Designing a minibinder against cytochrome C

The target is cytochrome C from Methylomonas: MKSSILTGLFVRPQKSALAGLSFALALINGTVWADAADGRQVIELTAAQRAHVLGEMRVLLSGTQTLLAALAADDMAAVARQASALGMHMGHKAENHLHDVLPPAFMQLGMAVHQDFDRIAADAESRKDTKHSLQQLSTTLSTCAVCHEAYQIQLIQPQQKQ

The starting binder: SAEEILKEFLRQAKALRKKREKQVYDAISYLNQMRDSEWGSEKNRKAKRKLNKTRKEHKETREQLVELADDYKASQQ

Predicted structure:
């Protein structure tokens, strides 16, 4: 008769600060490693928040293309309408539930883009000058480029359910 | 030691975010001057040079941080 008593030699649980430190480093370093590897500051968003921001980015991209097509056609009424659609009321709608999670400088960049589109709309209506509108749009796109140079989005990892 | 490398890494990571914040505010200032000034003005060129300087400072800090990350990985092996 022999039992599994010899397999009862205790396995010392490794209750080490090393295991705790490794777990903490993984959590903290996730965003810090991404910052270092990419150079852009991580903004953590939920899946719904990320989908909203990316949806706004798609509207801005397609709207800017339509704006450029209107400028190429010298259709200043269409320039004004398309720029107005990208203005501050789009920005307010998009940012109502995100301002608590976005950095203040990110919010300033977003506001500046929407304000610029309102100025493009107003000036397209009053001046009807395609070169002036193109100069305004160039500054607006430079504002977009600042944000895209500075920030990246990562999903908030879902917590493991107990 | 690995602990010394980690301490410096975390210090530089905090510095990296501060330099990015400064760069972004310098960029906002430059773009506001572009909105208020004629294109190519000396005022705009000066603001652009300031922004490029803070861009460079951020890049240099990031390069140091990448180097520390590699050192930390090596110290764990």
């Amino acid at each position: 008769m022999k039992s599994s008593i010899l397999t009862g030699l205790f396995v010392r649980p490794q209750k080490s600060a090393l295991a705790g430190l490794s777990f903490a480093l993984a959590l903290i370093n996730g965003t810090v490693w991404a910052d270092a590897a990419d150079g852009r500051q991580v903004i953590e968003l939920t899946a719904a928040q990320r989908a909203h921001v990316l949806g706004e980015m798609r509207v801005l991209l397609s709207g800017t293309q339509t704006l450029l097509a209107a400028l190429a056609a010298d259709d200043m009424a269409a320039v004004a309408r398309q720029a107005s659609a990208l203005g501050m009321h789009m920005g307010h709608k998009a940012e109502n539930h995100l301002h608590d999670v976005l950095p203040p400088a990110f919010m300033q960049l977003g506001m500046a883009v929407h304000q610029d589109f309102d100025r493009i709309a107003a000036d397209a209506e009053s001046r009807k000058d395609t070169k002036h509108s193109l100069q305004q749009l160039s500054t607006t796109l430079s504002t977009c480029a600042v944000c895209h140079e500075a920030y990246q989005i990562q999903l908030i990892q879902p917590q493991q359910k107990q | 030691s690995a602990e010394e490398i980690l301490k410096e890494f975390l210090r530089q990571a905090k510095a990296l975010r501060k330099k990015r914040e400064k760069q972004v505010y310098d960029a906002i200032s430059y773009l506001n001057q572009m909105r208020d000034s004629e294109w190519g003005s000396e005022k705009n060129r000066k603001a652009k040079r300031k922004l490029n300087k803070t861009r460079k400072e951020h890049k240099e800090t990031r390069e140091q941080l990448v180097e520390l990350a590699d050192d930390y990985k090596a110290s764990q092996q």

All structures and changes in binding described here come from prediction, not from experiment.

1. What happens if binder Arg35 goes to Asp and His58 to Thr? Predicted affinity decreases, and the starting design remains the current lead. Arg35, on the first helix, forms a salt bridge with target Asp116 and a hydrogen bond with target Thr143, while His58, on the second, bonds to the backbone of target Gly39. In a shifted pose, the new Asp only grazes target Arg119 and Thr finds no lasting partner. An acid probably suits the Asp116 site poorly, though either mutation could contribute.

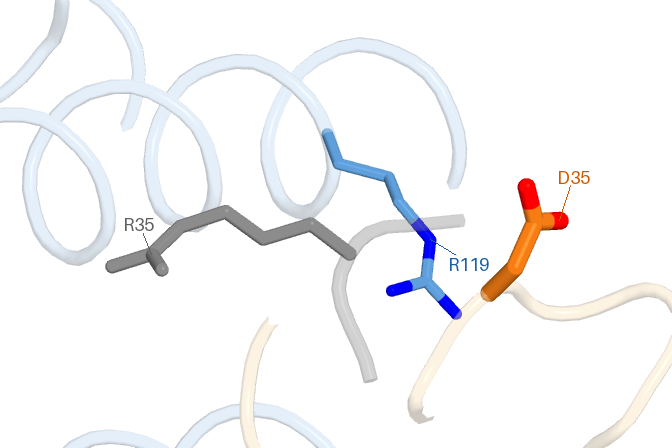
Arg35 to Asp near target Arg119, with the old side chain gray, the new one orange and target residues blue. Here and below, any dashes link polar atoms that lie close in one sampled model; the text follows the consensus of the predictions, so the two can differ.

2. How does the binder respond to Leu16 to Thr with Gln23 to Lys? The modelled interface deteriorates sharply. On the current lead's first helix, Leu16 rests against target Asp35 and Gln23 hydrogen bonds to target Glu149. Lysine might seem a natural partner for that glutamate, but this design cannot be placed reliably on the target, leaving no new contacts to interpret.

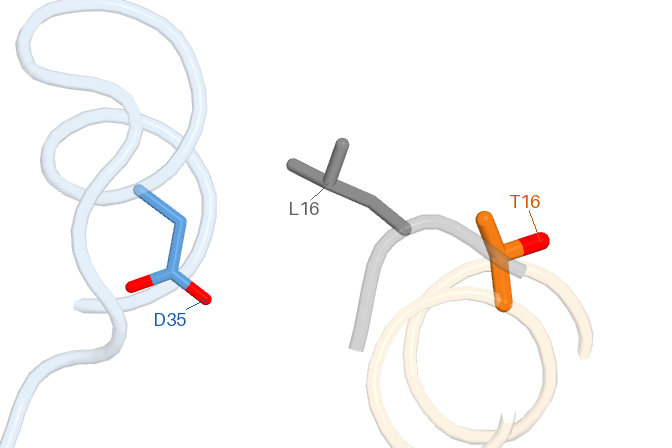
Leu16 to Thr, shown with target Asp35.

3. What comes of changing both Arg17 and Arg20 to Lys? The pair is predicted to diminish binding. These first-helix arginines form salt bridges with target Asp35 and Glu149, respectively, and both bridges vanish as the binder shifts. Lys17 has no stable contact, while Lys20 stays against target Ala150 and bonds to target Gln41. Charge is conserved, so arginine's reach and broad hydrogen-bonding tip may matter at one or both positions.

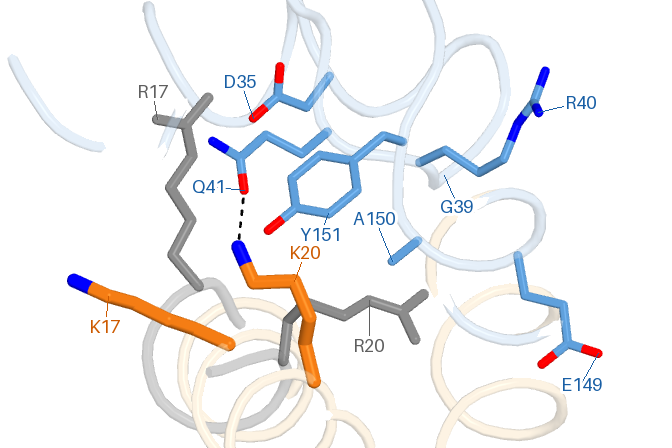
Arg17 to Lys and Arg20 to Lys, with target Asp35, Gly39, Gln41, Glu149 and Ala150.

4. What if the first helix takes two aromatic rings, through Arg17 to Trp and Leu31 to Tyr? Predicted affinity decreases greatly, and no trustworthy pose emerges. Tryptophan cannot reproduce the salt bridge from Arg17 to target Asp35, and tyrosine needs more room than Leu31 occupies against target Ser142 and Thr143. Lost charge and added bulk are both plausible causes.

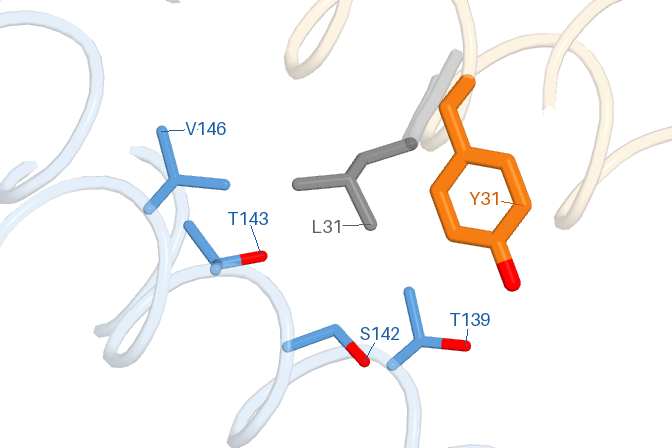
Leu31 to Tyr beside target Thr139, Ser142, Thr143 and Val146.

5. Where do Met34 to Thr and Arg62 to Tyr take the design? They are predicted to diminish binding severely. In the current lead, Met34 only brushes target Thr139, whereas Arg62, on the second helix, hydrogen bonds to the backbone of target Ala36 and Ala37. The arginine seems to have more to lose, but the new binding geometry is too uncertain to confirm that.

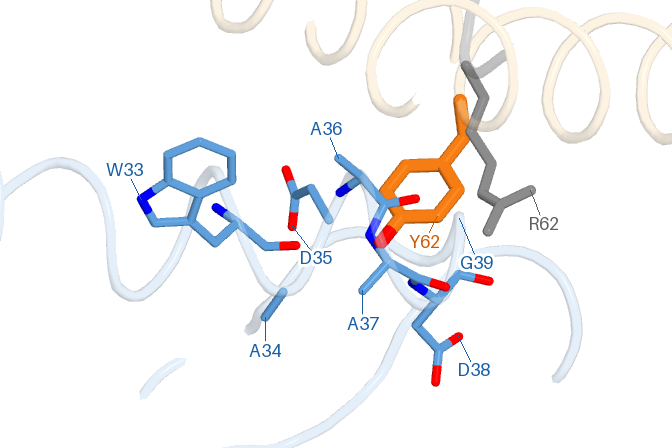
Arg62 to Tyr alongside the target stretch from Trp33 to Gly39.

6. What is the effect of Val66 to Met and Glu67 to Gln, neighbours on the second helix? The modelled interface improves, and this design becomes the current lead. Val66 scarcely reaches target Ala36, but the longer, flexible methionine lies against both that residue and target Trp33. Position 67 has no steady partner before or after. Fuller hydrophobic packing is a reasonable explanation, although removing a negative charge may also help.

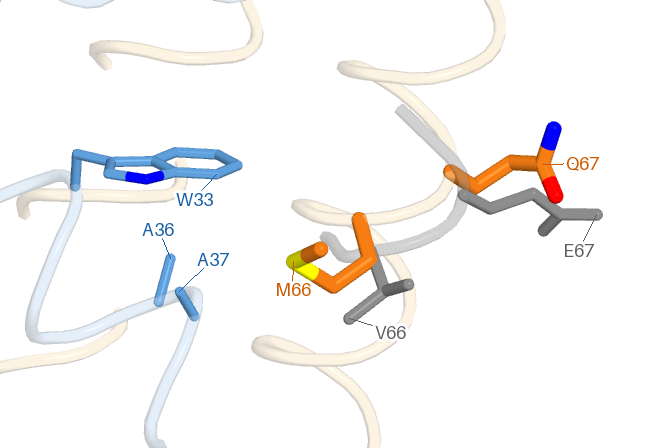
Val66 to Met and Glu67 to Gln, with target Trp33, Ala36 and Ala37.

7. What follows from adding Lys48 to Gln and Asn52 to Ala, earlier in the same helix? Predicted affinity increases greatly, and both mutations join the current lead. Neither position holds a target contact in either design, so direct interactions do not explain the gain. Alanine favors helices more than asparagine does, which might steady the binder. The pose also shifts: binder Arg20 gains a salt bridge with target Asp35 and binder Leu31 reaches target Val146, while binder Phe9 leaves target Trp33.

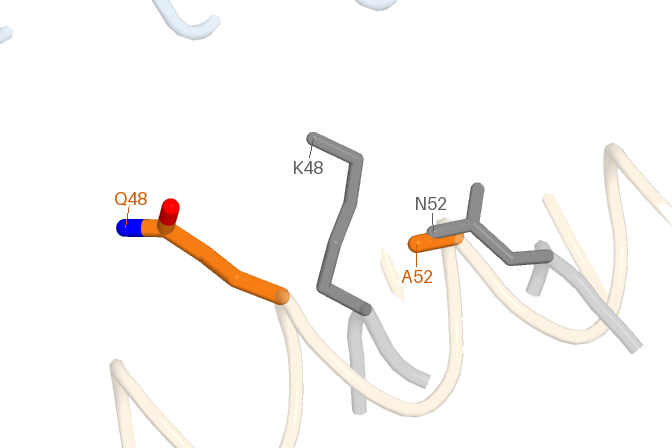
Lys48 to Gln and Asn52 to Ala on the binder, with no target residue near enough to draw.

8. How does the design fare with Met66 to Val and Ala69 to Glu? Its modelled interface deteriorates greatly. In the current lead, Met66 now lies against target Asp38 and Gly39, and Ala69 against target Ala36. The mutated binder adopts a different pose, with Val66 at target Gln41 and Glu69 lacking a partner. A larger, charged side chain may fit badly where alanine sat, but the two mutations are not separated here.

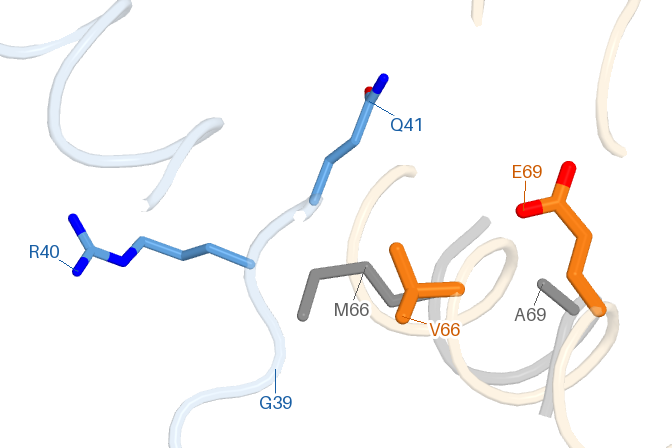
Met66 to Val and Ala69 to Glu, with target Gly39, Arg40 and Gln41.

9. What do two conservative mutations, Arg20 to Lys and Leu31 to Val, bring? They bring a large decrease in predicted affinity. Lys20 bonds to target Gln41 but lacks arginine's salt bridge to target Asp35 and its bond to the backbone of target Gly39. Leu31 spans target Ser142, Thr143 and Val146, whereas the shorter valine, in a shifted pose, meets target Ala112 and Thr143. Keeping charge and hydrophobic character is apparently not enough when shape changes.

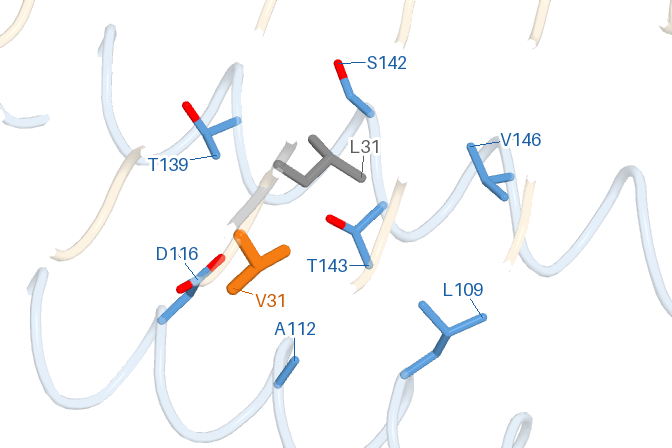
Leu31 to Val among target Leu109, Ala112, Ser142, Thr143 and Val146.

10. And if Arg17 to Lys is paired with His58 to Leu? Predicted affinity stays about the same, and the current lead is kept. Lys17 touches target Asp35 without the salt bridge, and position 58 moves from target Ala150 to target Glu149. Elsewhere, binder Arg62 gains a salt bridge with target Asp38, which may offset the one lost.

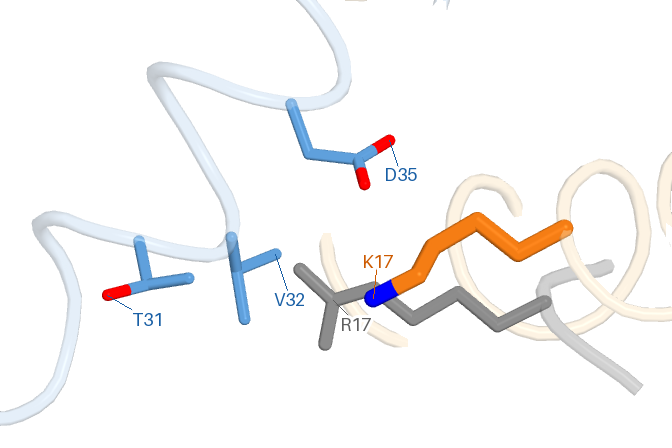
Arg17 to Lys near target Thr31, Val32 and Asp35.

11. What happens when Arg35 to Met and Asp70 to Ala remove two binder charges? The modelled interface deteriorates badly. Methionine is long, but cannot replace arginine's salt bridge to target Asp116 or its hydrogen bond to target Thr143. It settles against target Arg119 as the binder shifts. Asp70 had only a glancing contact with target Trp33, and alanine has none, so losing Arg35 is the likelier cause, in keeping with design 1.

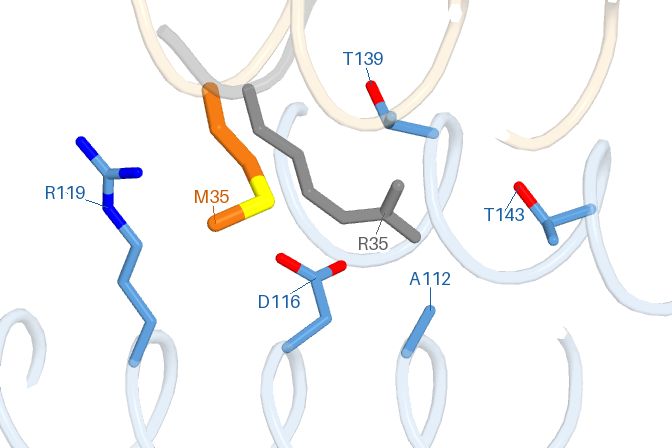
Arg35 to Met, with target Asp116, Arg119, Thr139 and Thr143.

12. How do Trp39 to Tyr and Lys73 to Leu play out? Together they are predicted to diminish binding greatly. Trp39, in the loop between the binder's helices, covers target Gln135 and Ser138, and the smaller tyrosine keeps only Gln135. Near the end of the second helix, Lys73 lies against target Trp33, a contact that leucine does not maintain. The pose shifts, and either loss could be responsible.

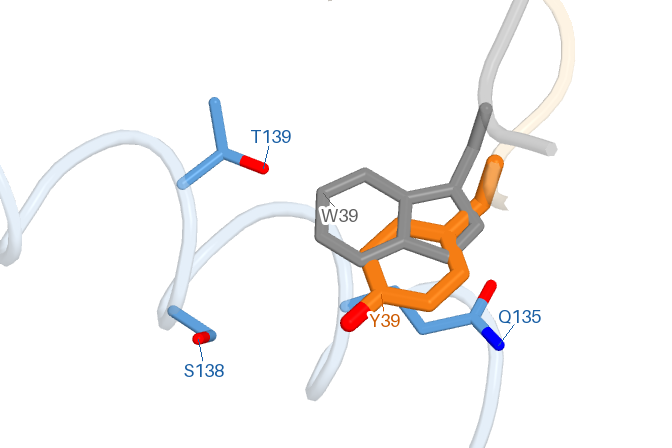
Trp39 to Tyr beside target Gln135, Ser138 and Thr139.

13. What results from combining His58 to Leu with Met66 to Val? Predicted affinity decreases steeply, and the binder has no dependable placement. The mutations alter two second-helix contacts at once, those of His58 with target Ala150 and of Met66 with target Asp38 and Gly39. Since Leu58 was tolerated in design 10, suspicion falls on the shorter residue at 66 or on the combination.

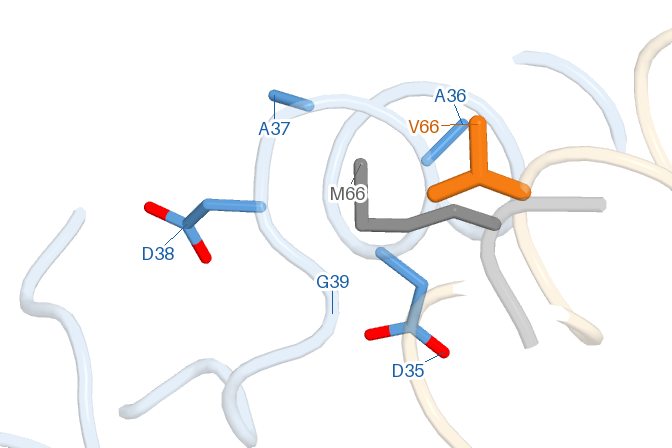
Met66 to Val along the target stretch from Asp35 to Gly39.

14. What about Leu31 to Tyr together with Leu65 to Ser? The modelled interface deteriorates. Tyr31 hydrogen bonds to target Asp116 and touches target Ala112, Thr139 and Thr143, but gives up leucine's contacts with target Ser142 and Val146. Ser65 bonds to the backbone of target Ala36, where leucine had only skimmed target Gly39. Meanwhile, binder Arg17 loses its salt bridge. The new hydrogen bonds apparently do not repay what is displaced.

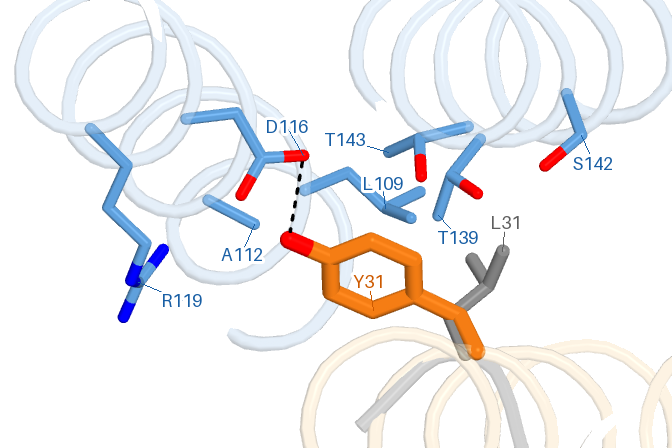
Leu31 to Tyr among target Ala112, Asp116, Thr139, Ser142 and Thr143.

15. How does the second helix take Ala52 to Asp and His58 to Leu? Predicted binding is essentially unchanged, so neither is carried forward. Asp52, like alanine, makes no lasting target contact. Leu58 again trades target Ala150 for target Glu149, and binder Arg62 again pairs with target Asp38. This suggests that alanine at 52 is not essential, and cautions against crediting it alone for design 7.

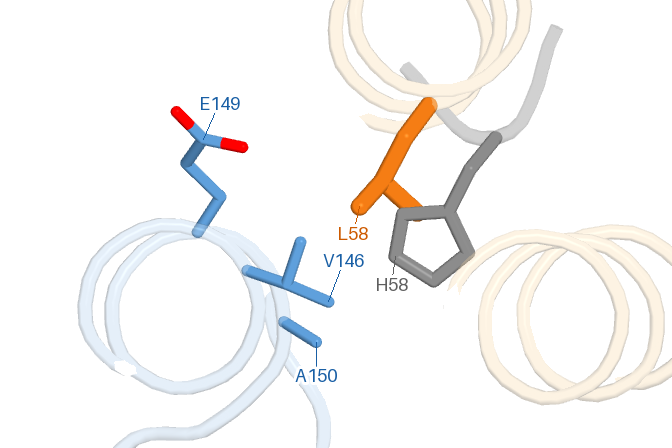
His58 to Leu, with target Val146, Glu149 and Ala150.

16. What do Phe9 to Val and Ala27 to Gly, both on the first helix, do to the design? They are predicted to diminish binding drastically. In the current lead, Phe9 sits against target Val32 and Ala27 against target Val146. Both mutations remove nonpolar surface, and glycine also tends to loosen a helix. Either effect could matter, but there is no credible new pose to check.

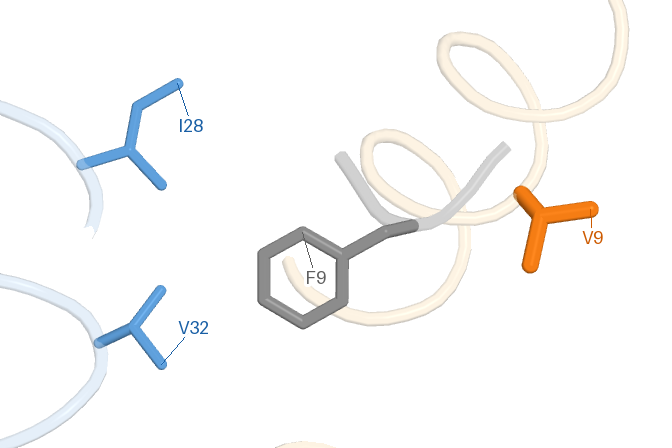
Phe9 to Val near target Ile28 and Val32.

17. What if Trp39 to Phe accompanies Met66 to Val? Predicted affinity holds roughly level, and the current lead stands. Phe39 keeps target Gln135 but not Ser138, and Val66 keeps target Asp38 but not Gly39. Valine at 66 is therefore tolerable in this setting, so the losses in designs 8 and 13 probably depend on its partner mutations. Likewise, a smaller ring at 39 may not by itself explain design 12.

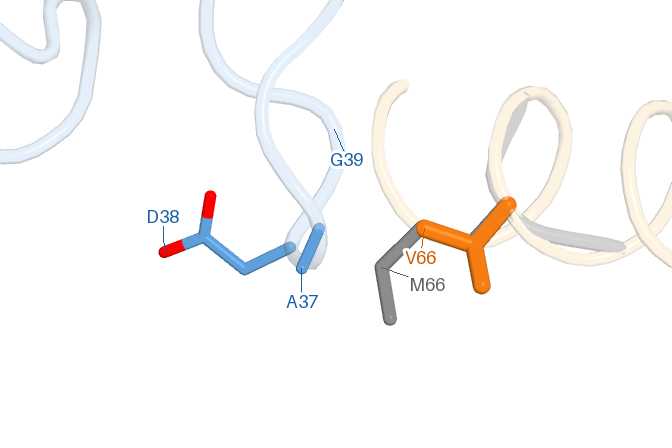
Met66 to Val beside target Ala37, Asp38 and Gly39.

18. Where do Arg17 to Ser and His58 to Arg leave the binder? The modelled interface is about as good as before, and the current lead is retained. Ser17 hardly reaches target Asp35, so that salt bridge goes, while Arg58 exchanges histidine's contact with target Ala150 for a salt bridge with target Glu149. One charge pair may be compensating for the other.

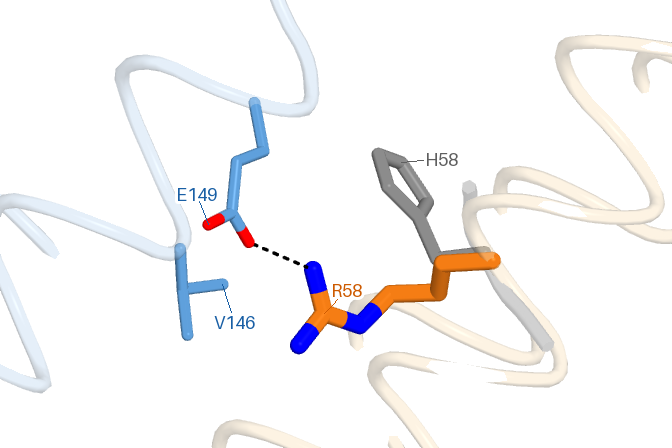
His58 to Arg, with target Val146 and Glu149.

The best design overall is design 7, which carries Lys48 to Gln, Asn52 to Ala, Val66 to Met and Glu67 to Gln. Its interface is modelled with confidence, and its predicted binding is far better than that of the starting binder.

Its sequence is: SAEEILKEFLRQAKALRKKREKQVYDAISYLNQMRDSEWGSEKNRKAQRKLAKTRKEHKETREQLMQLADDYKASQQ

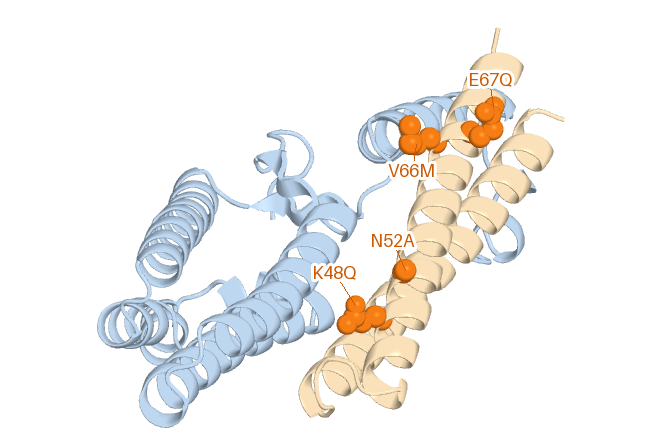
The whole final complex, with the target pale blue, the binder pale orange and side chains that differ from the start as orange spheres.

For this target, the predictions favor a first helix that combines arginines with closely fitted nonpolar side chains. Binder Arg20 pairs with target Asp35, and binder Arg35 with target Asp116. Between them, Leu31 fits against target Ser142, Thr143 and Val146. Every design that replaces one of these three fares worse, though always with a second mutation present. Binder Phe9, Ala27 and Ile28 add packing against target Val32, Val146 and Leu109, respectively.

Beyond that helix, the predictions favor Trp or Phe at binder position 39 against target Gln135, Met66 against the target's Asp38 and Gly39, a small Ala69 against target Ala36, and Lys73 against target Trp33. Binder Gln48 and Ala52 are favored as a pair despite lacking target contacts. Positions 17 and 58 allow more variety, at least where another salt bridge forms.

The modelled results argue against removing or reversing the charge at binder position 35, treating lysine as equivalent to Arg20, and shrinking or enlarging Leu31. They also discourage trimming Phe9 and Ala27 together, pairing Tyr39 with Leu73, and combining Val66 with either Leu58 or Glu69.